Nanobody design against a bacterial EF-Tu/EF1A C-terminal domain protein

The target is a bacterial protein containing a translation elongation factor EF-Tu/EF1A C-terminal domain, and the sequence here may be just one domain of it. The site lies mostly on strands and adjoining loops, where hydrophobic and charged side chains mix.

Target sequence: MMKPEAIIHVRFLTTDEGGRKSPISGERYGCPVMVGSDGYDCRFVLSDILFELGKEYDIPIKFLNPNIAFQHLQVGTEISLWEGKTIGIGKVVKLISNEED

Starting nanobody (VHH) sequence: QVQLVESGGGLVQPGGSLRLSCAASGSFSTDYVQGWYRQAPGKQRELVAHISGYGFPYYADSVKGRFTISRDNAKNTVYLQMNSLKPEDTAVYYCNEEDMWEILEGNYGGSEDDSWGQGTQVTVSS

This is the structural model for those sequences.
């Protein structure tokens, strides 16, 4: 079972805003978390995914390369979600640090 | 399972350069990560670099700034450009393709389902 490394608060763009054509749904999902042009690939730590366009969510995530991600992300960092284009905008709400483990 | 074939290894002097290629039998998926590992005699296989399905690279500290991983999706090929080569870079270099989910669980190069090439020898010697 994967442990999350961050919680992000994001709003998924509507189709009219240039986002996806359909909600995010399925058993597994991931994409880069972007800060400017820098991307930090992640997976959503959820098993029953349904995210409606135009809605806001708190999402637990785990990074492909957490050491790099933790060097560049802090609570409050503004981010986007990216599928070759921006599909969501938000911020980092929580980092689940391994320093106390 | 995709087939992977490495090429581009050889003998070079310290400070030299080589470019490794890894040709895949099929298209790359964003759910998979392509990587280069190396194994020197008597040592464990270690990750050198990997590139995510969206094209973001990672490098081991020992090669950062000297090696560059890249991917050409149209050619189904992953590259490792190796500059400023040192004797300690001598190893057999393997490319692989791994499910991103397995890496997130800590299974770097350890899954039965990973695809591996046959390896290409790189020797850095004066």
């Amino acid at each position: 079972m994967m442990k999350p490394e961050a919680i992000i608060h994001v709003r998924f763009l509507t189709t009219d805003e240039g986002g996806r054509k359909s909600p995010i749904s399925g058993e597994r999902y991931g994409c880069p978390v972007m800060v400017g042009s820098d991307g930090y690939d992640c997976r959503f730590v959820l098993s029953d995914i349904l995210f409606e366009l135009g809605k806001e969510y708190d999402i637990p995530i785990k990074f492909l390369n957490p050491n790099i991600a933790f060097q560049h992300l802090q609570v409050g960092t503004e981010i986007s979600l990216w599928e070759g284009k921006t599909i969501g905008i938000g911020k980092v709400v929580k980092l689940i640090s391994n320093e106390e483990d | 399972q995709v087939q992977l074939v490495e090429s581009g290894g050889g003998l070079v002097q310290p400070g030299g350069s080589l470019r490794l290629s890894c040709a895949a039998s099929g298209s790359f998926s964003t759910d998979y990560v392509q990587g280069w590992y190396r194994q020197a005699p008597g040592k464990q296989r270690e990750l050198v670099a990997h590139i995510s399905g969206y094209g973001f690279p990672y490098y081991a500290d020992s090669v950062k700034g000297r090696f560059t991983i890249s991917r050409d999706n149209a050619k189904n090929t992953v590259y490792l450009q190796m500059n400023s080569l040192k004797p300690e870079d001598t190893a057999v270099y393997y490319c692989n393709e791994e499910d991103m989910w397995e890496i997130l669980e800590g299974n770097y190069g350890g899954s039965e389902d990973d695809s591996w090439g046959q390896g290409t020898q790189v020797t850095v010697s004066s």

Numbering runs sequentially along each chain and follows no antibody scheme. At the start, the binder's CDR2 covers target residues including Pro32, Asp41, Asn65 and Trp82, while its CDR3 meets the target around Met2, Arg28, Arg43 and Leu64. All structures and binding outcomes here are predicted, not measured. Each variant makes its replacements in the current lead, which is initially the starting nanobody.

1. Problem: What does p.Ser52His + p.Phe56Ile do in CDR2? Solution: Predicted binding is much weaker. In the current lead, Ser52 hydrogen-bonds to target Asp41, and Phe56 rests against target Pro32, Met34, Gly39 and Trp82. The variant cannot be placed reliably on the target. Crowding at position 52 and loss of the ring at 56 are both plausible causes, which this pair cannot separate.

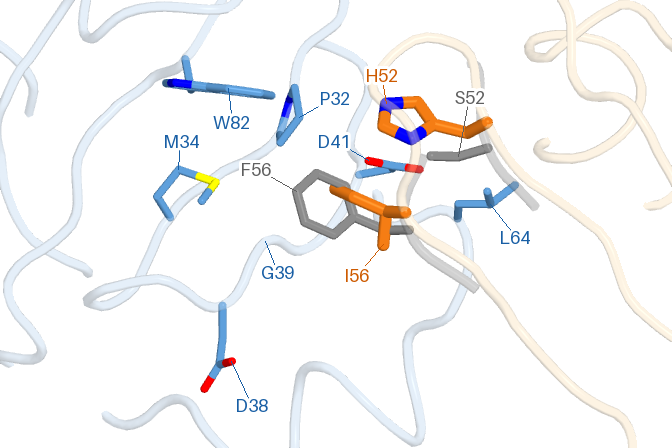
The p.Ser52His + p.Phe56Ile replacements near target Pro32, Met34, Asp41 and Trp82, with old side chains gray, new ones orange and target residues blue. In every panel, a dashed line is a polar contact in that particular model; a bond that most other predictions lack is treated as absent in the text.

2. Problem: How does p.Tyr58Trp + p.Asp113Tyr fare? Solution: This is a better predicted binder, and it becomes the current lead. In CDR2, Trp58 touches target Asn65 and Ile68 as tyrosine does, perhaps covering them more fully with its larger ring. Binder position 113, in CDR3, has no lasting contact in either form. Neither replacement is tested alone, so the credit belongs to the pair.

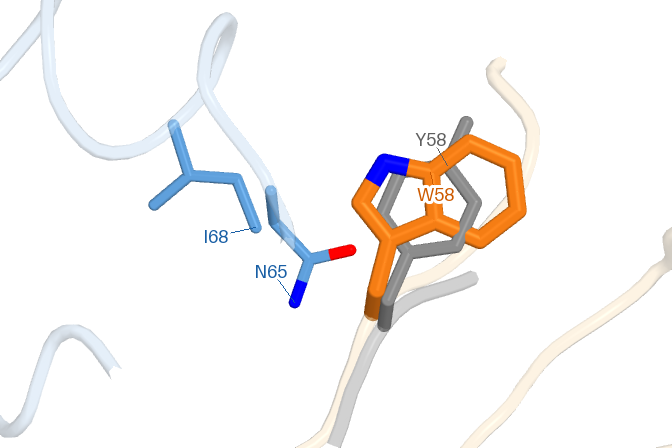
The p.Tyr58Trp replacement beside target Asn65 and Ile68.

3. Problem: What follows from p.Tyr54Ser in CDR2? Solution: Predicted affinity decreases. Binder Tyr54 lies against target Pro32, Trp82 and Glu83. Serine keeps only Pro32 of these and adds a hydrogen bond to target Asp41, while binder Asp99 loses its salt bridge to target Arg28. The new bond apparently does not make up for the losses.

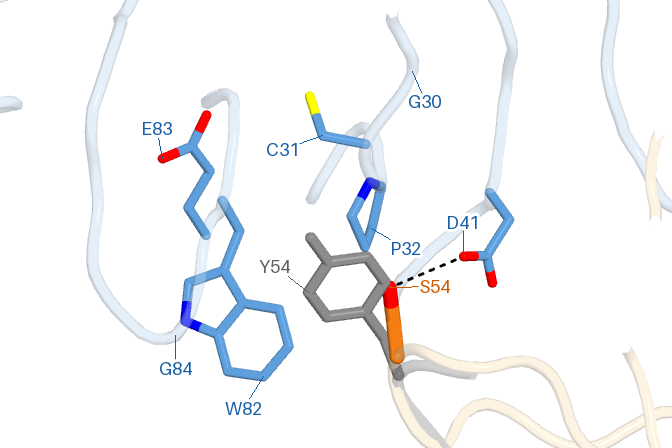
The p.Tyr54Ser replacement with target Pro32, Asp41, Trp82 and Glu83.

4. Problem: What is the effect of p.Tyr108Leu in CDR3? Solution: It is predicted to boost binding and is carried forward. Binder Tyr108 only grazes target Leu64, and leucine makes no persistent contact. Binder Leu104 also loses a contact with target Phe63, so the contacts do not explain the gain.

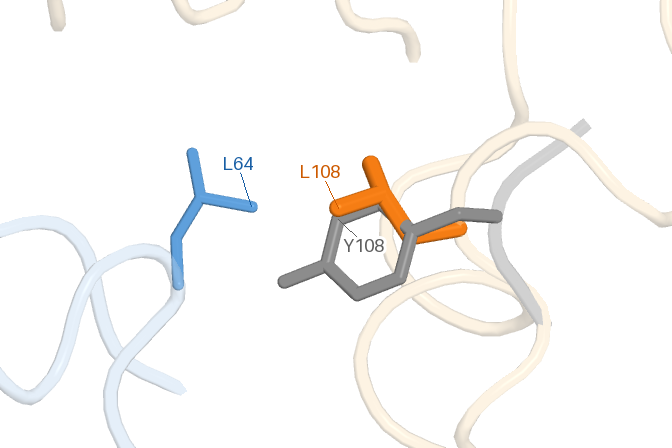
The p.Tyr108Leu replacement shown with target Leu64.

5. Problem: How does p.His50Phe in CDR2 compare with the current lead? Solution: It is expected to be a far weaker binder. Binder His50 touches target Leu64 and Asn65 and hydrogen-bonds to the latter. Phenylalanine, whose ring has no polar atom, keeps only Leu64, suggesting that the fit against Asn65 matters.

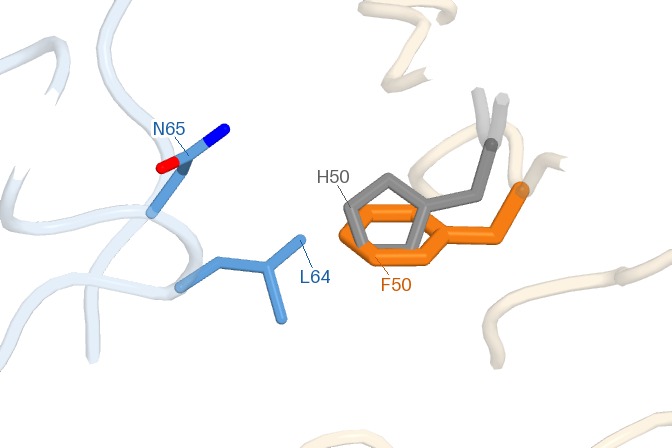
The p.His50Phe replacement beside target Leu64 and Asn65.

6. Problem: What about p.His50Tyr? Solution: Predicted affinity decreases sharply. Tyrosine touches target Leu64 and hydrogen-bonds to target Asn65, but neither it nor binder Trp58 stays nestled against that asparagine. New contacts from binder Thr30 to target Arg43 and binder Tyr54 to target Cys31 do not compensate. A hydrogen bond alone seems insufficient, and histidine's smaller ring probably fits better than either larger one.

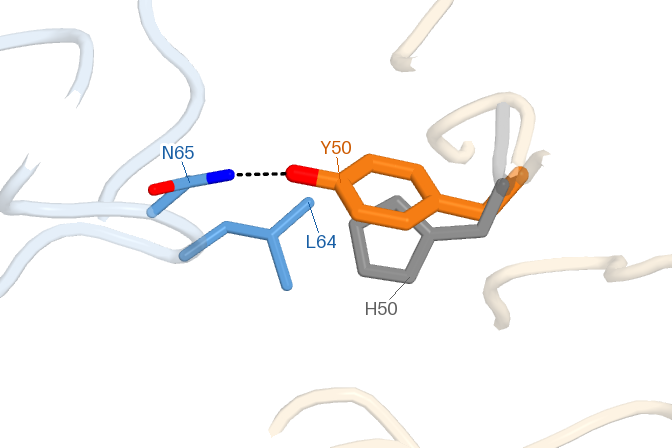
The p.His50Tyr replacement beside target Leu64 and Asn65.

7. Problem: What happens with p.Phe56Leu + p.Leu104Phe, in CDR2 and CDR3? Solution: The variant is a poorer predicted binder. Binder Leu56 keeps target Pro32 and Gly39 and gains Asp41, but gives up Met34 and Trp82. Binder Phe104 retains target Met2 while losing Arg43 and Lys62. Binder Ser52 and Met100 also lose packing around target Asp41. Both positions stay hydrophobic, so shape may be at issue, though either replacement could be responsible.

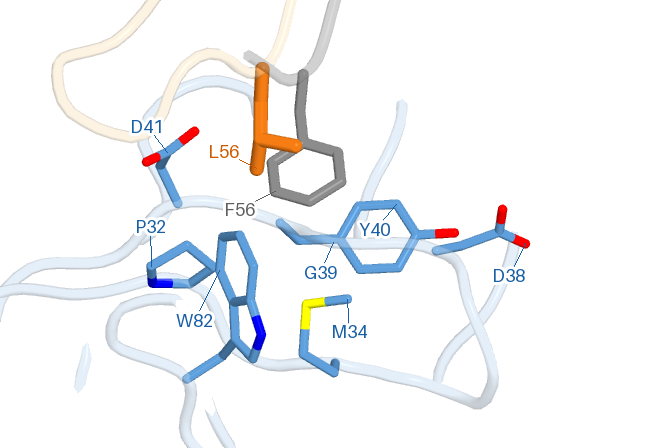
The p.Phe56Leu replacement among target Pro32, Met34, Gly39, Asp41 and Trp82.

8. Problem: What does p.Ser52Asn do? Solution: It is predicted to diminish binding greatly. No trustworthy model of the complex emerges, so there are no new contacts to read. Asparagine can donate hydrogen bonds as serine does, but may be too bulky for the space beside target Asp41.

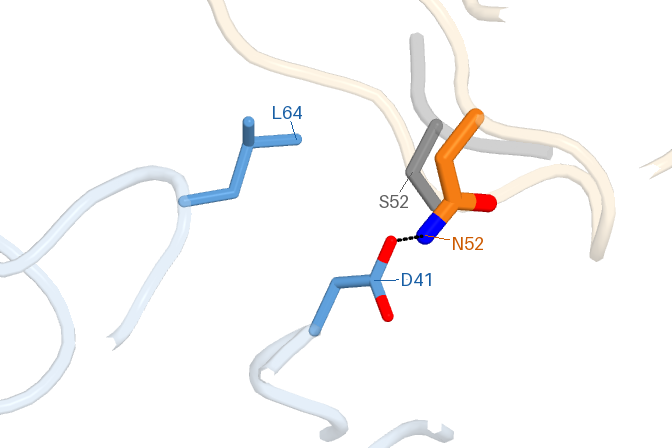
The p.Ser52Asn replacement with target Asp41 and Leu64.

9. Problem: How does p.Met100Ser in CDR3 turn out? Solution: Predicted binding is far weaker. Binder Met100 lies across target Asp41, Cys42 and Leu64. Serine trades these contacts for a hydrogen bond to target Arg43, and binder Leu104 now reaches target Leu64. A short polar side chain probably leaves unfilled the space that methionine occupies.

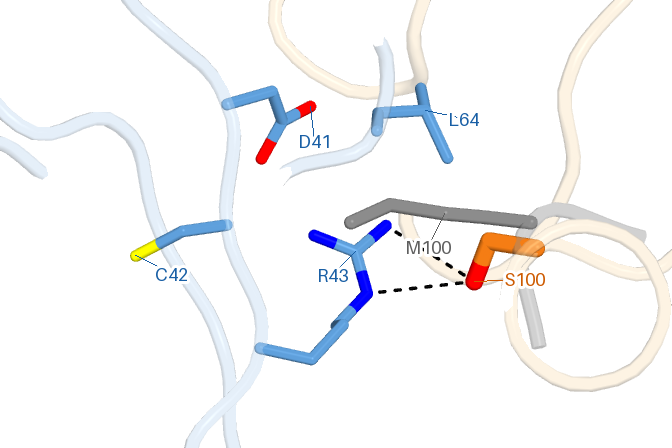
The p.Met100Ser replacement with target Asp41, Cys42, Arg43 and Leu64.

10. Problem: What comes of p.Trp58Leu + p.Trp101Glu? Solution: This is a much poorer predicted binder. In CDR3, Glu101 forms salt bridges with target Arg28 and Arg43, against which tryptophan otherwise lies. Binder Leu58 keeps target Asn65 and Ile68 and adds Tyr40. Binder Tyr54 gains contacts, but His50 lets go of target Asn65, and Val33 of target Leu64. Matching charges evidently does not guarantee a gain, although the loss cannot be assigned to one replacement.

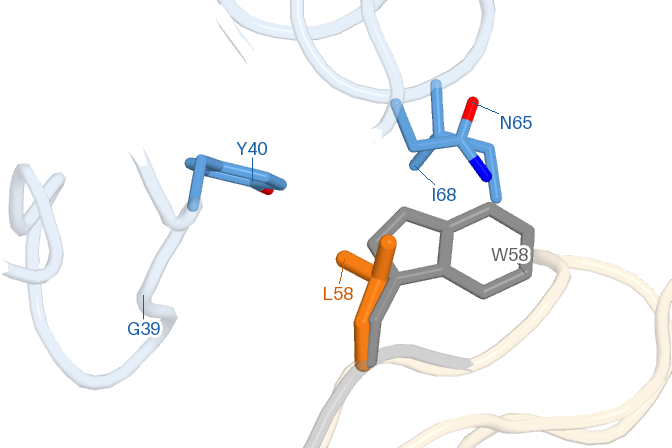
The p.Trp58Leu replacement near target Tyr40, Asn65 and Ile68, with the old binder overlaid on the new pose.

11. Problem: How does p.Ser52Gly + p.Leu104Arg fare? Solution: Predicted affinity decreases. Glycine has no hydroxyl to offer target Asp41, and arginine loses leucine's contacts with target Met2, Arg43 and Lys62, possibly through charge repulsion. Elsewhere, binder Met100 exchanges target Asp41 and Cys42 for a backbone hydrogen bond to Arg43, and binder Trp58 leaves target Ile68. Either replacement may contribute.

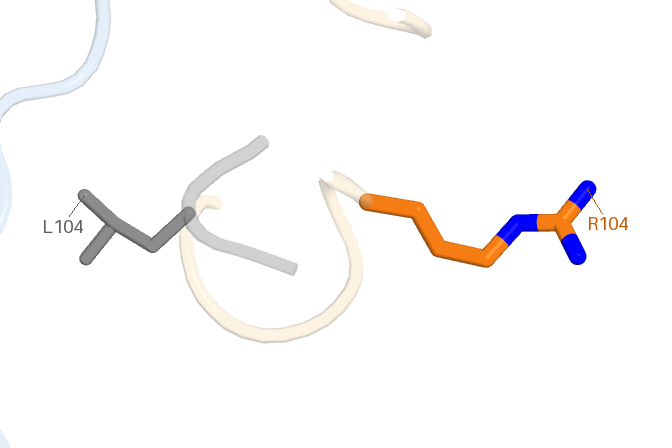
The p.Leu104Arg replacement, with the old binder overlaid on the new pose and no target residue near enough to draw.

12. Problem: What does p.Leu104Asp do alone? Solution: The variant is expected to be a weaker binder. Aspartate merely brushes target Lys62 and loses Met2 and Arg43. Binder Met100 and Ile103 gain backbone hydrogen bonds to target Arg43, but Met100 leaves target Asp41 and Cys42. Arginine and lysine have long hydrocarbon stems, which may be why leucine suits this patch better than an opposite charge does.

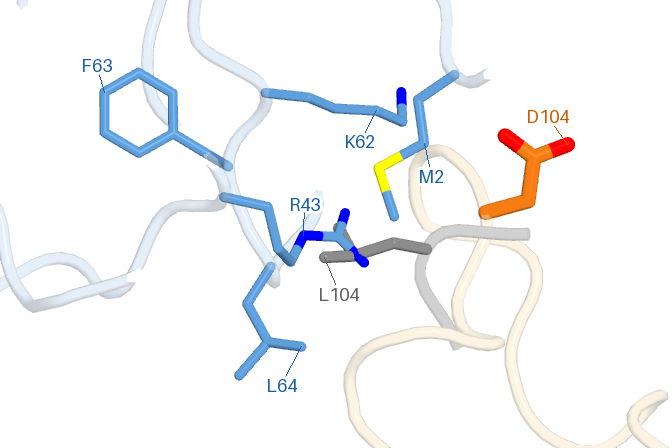
The p.Leu104Asp replacement with target Met2, Arg43 and Lys62.

13. Problem: What is the result of p.Tyr54Leu? Solution: Predicted binding is much weaker. Leucine keeps target Pro32 and Trp82 but misses Glu83, and binder His50 loses its packing against target Asn65. Tyrosine's flat ring and polar tip may both matter. Serine's smaller penalty here could reflect its hydrogen bond to target Asp41, which leucine's side chain cannot form.

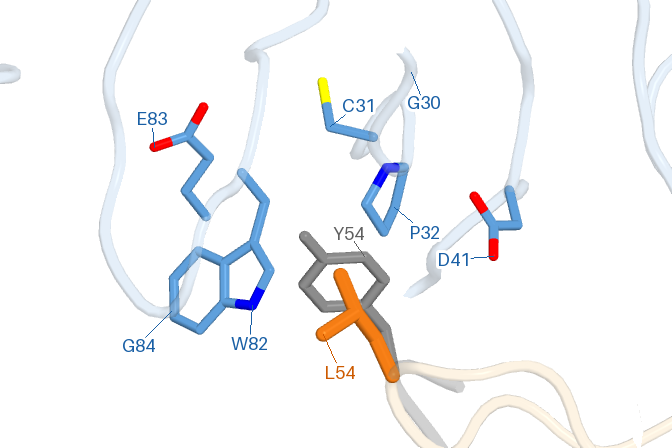
The p.Tyr54Leu replacement with target Pro32, Trp82 and Glu83.

14. Problem: What happens with p.Ser52Ile? Solution: Predicted affinity decreases steeply, and the binder's placement becomes uncertain. Isoleucine removes the hydroxyl that bonds to target Asp41 and adds branched bulk. Together with the histidine and asparagine variants, this suggests there is little room here, whatever the polarity.

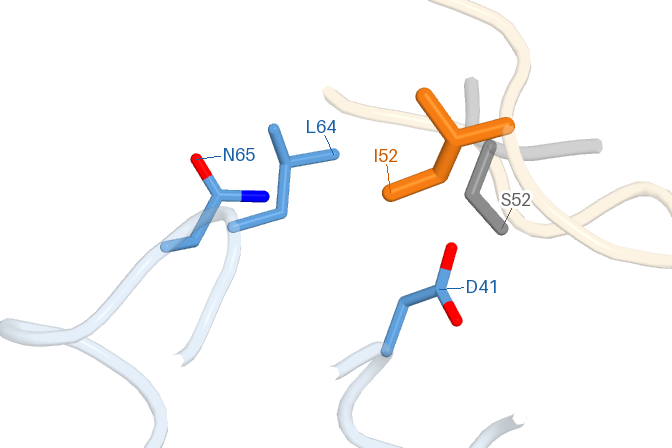
The p.Ser52Ile replacement near target Asp41, Leu64 and Asn65.

15. Problem: How does p.Met100Trp compare? Solution: It gives a far poorer predicted binder. Tryptophan keeps target Asp41, Cys42 and Leu64 and adds Arg43, so the contacts alone do not account for the drop. Since serine also fares badly, the site may need methionine's combination of length, slimness and flexibility.

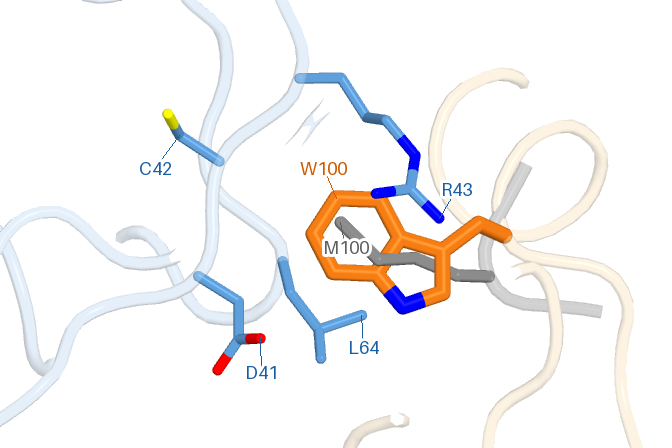
The p.Met100Trp replacement with target Asp41, Cys42, Arg43 and Leu64.

16. Problem: What follows from p.Ile103Pro in CDR3? Solution: It is predicted to diminish binding severely. Proline loses isoleucine's contact with target Leu64, while binder Leu104 leaves target Met2 and Arg43, and binder Met100 leaves target Cys42. New contacts, including binder Leu108 against target Leu64, do not offset this. Proline restricts the backbone and probably reshapes the loop.

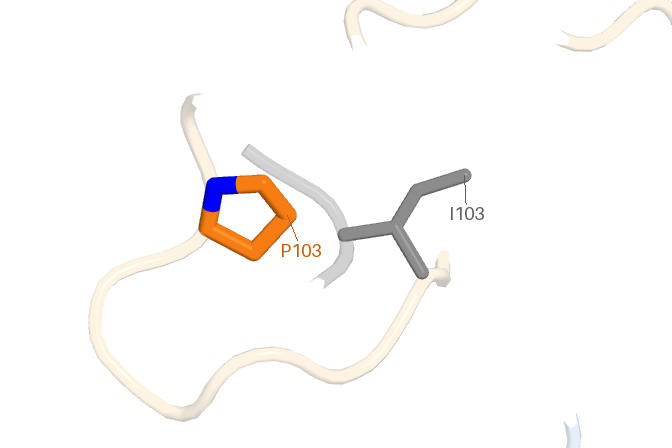
The p.Ile103Pro replacement, with the old binder superimposed on the new pose and no target residue close enough to show.

17. Problem: What does p.Ser52Gly + p.Ile103Val do? Solution: Predicted binding is weaker. Valine preserves the contact with target Leu64, whereas glycine loses the hydrogen bond to target Asp41 and only skims the surface. Binder Thr30 and Tyr54 gain contacts, but Met100 leaves target Asp41 and Cys42, as in the other glycine variant. That hints at a cost for removing serine, though glycine is never tested alone.

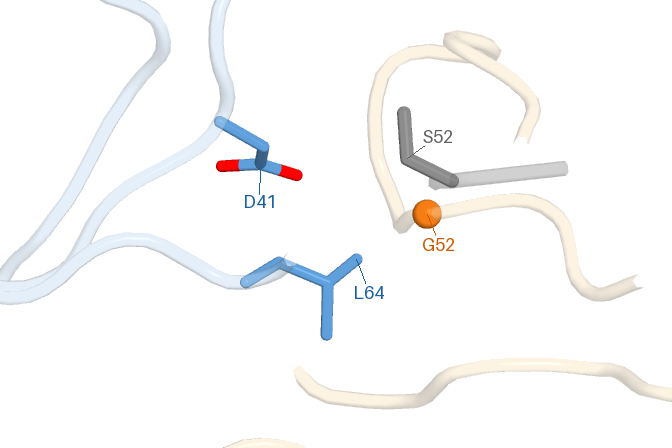
The p.Ser52Gly replacement beside target Asp41 and Leu64.

18. Problem: What is the effect of p.Glu105Arg in CDR3? Solution: Predicted affinity increases, and the replacement is kept. Glutamate rests against target Met2, which arginine hardly reaches. Elsewhere, binder Thr30 gains a backbone hydrogen bond to target Arg43, and binder Tyr54 meets target Cys31. These may help, but both also appear in poorer variants, so the cause remains uncertain.

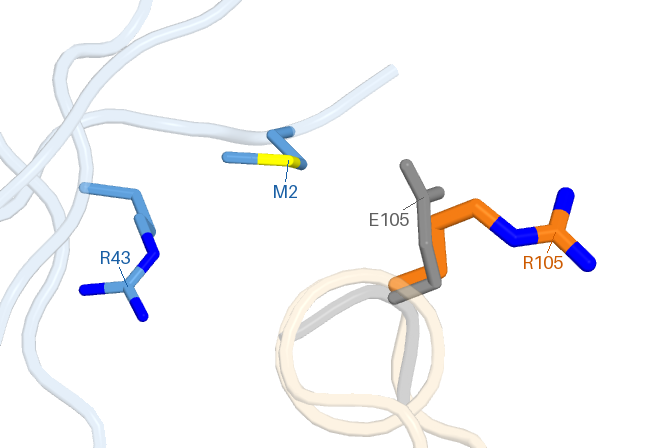
The p.Glu105Arg replacement with target Met2 and Arg43.

The best design overall carries p.Tyr58Trp + p.Glu105Arg + p.Tyr108Leu + p.Asp113Tyr. It is expected to be a far stronger binder than the starting nanobody, and its interface is modelled with confidence.

Final sequence: QVQLVESGGGLVQPGGSLRLSCAASGSFSTDYVQGWYRQAPGKQRELVAHISGYGFPWYADSVKGRFTISRDNAKNTVYLQMNSLKPEDTAVYYCNEEDMWEILRGNLGGSEYDSWGQGTQVTVSS

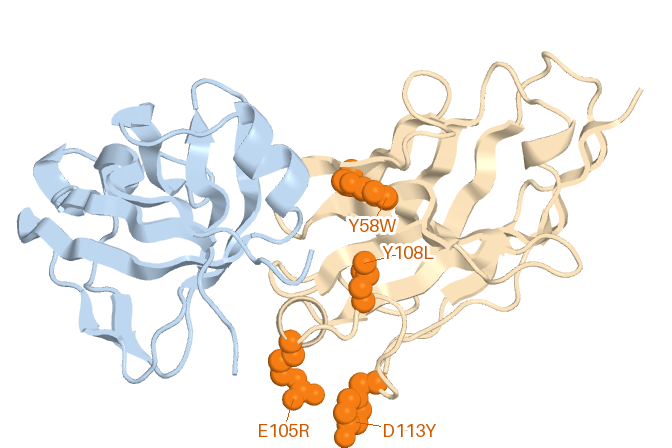
The whole final complex, with the target pale blue, the binder pale orange and side chains that differ from the start as orange spheres.

The predictions favor an interface carried by the binder's CDR2 and CDR3, supported by CDR1 contacts with target Arg43 and Leu64. In CDR2, they favor a compact polar ring, His50, at target Asn65, and a small hydroxyl side chain, Ser52, at target Asp41. Aromatic binder residues surround these, with Tyr54 and Phe56 over target Pro32 and Trp82, and Trp58 against target Asn65 and Ile68.

In CDR3, they favor flexible Met100 across target Asp41, Cys42 and Leu64, Trp101 against target Arg28 and Arg43, aliphatic Ile103 on target Leu64, and Leu104 along target Met2, Arg43 and Lys62. The evidence for binder positions 56, 58 and 101 comes only from paired replacements.

They disfavor enlarging binder positions 50 or 52, removing the ring at 54, a much smaller or bulkier residue at 100, proline at 103, and charge in place of hydrophobic contact at 104. The predicted gains come from variants that leave this core intact, changing peripheral CDR3 positions and, in one pair, also enlarging the aromatic ring at 58.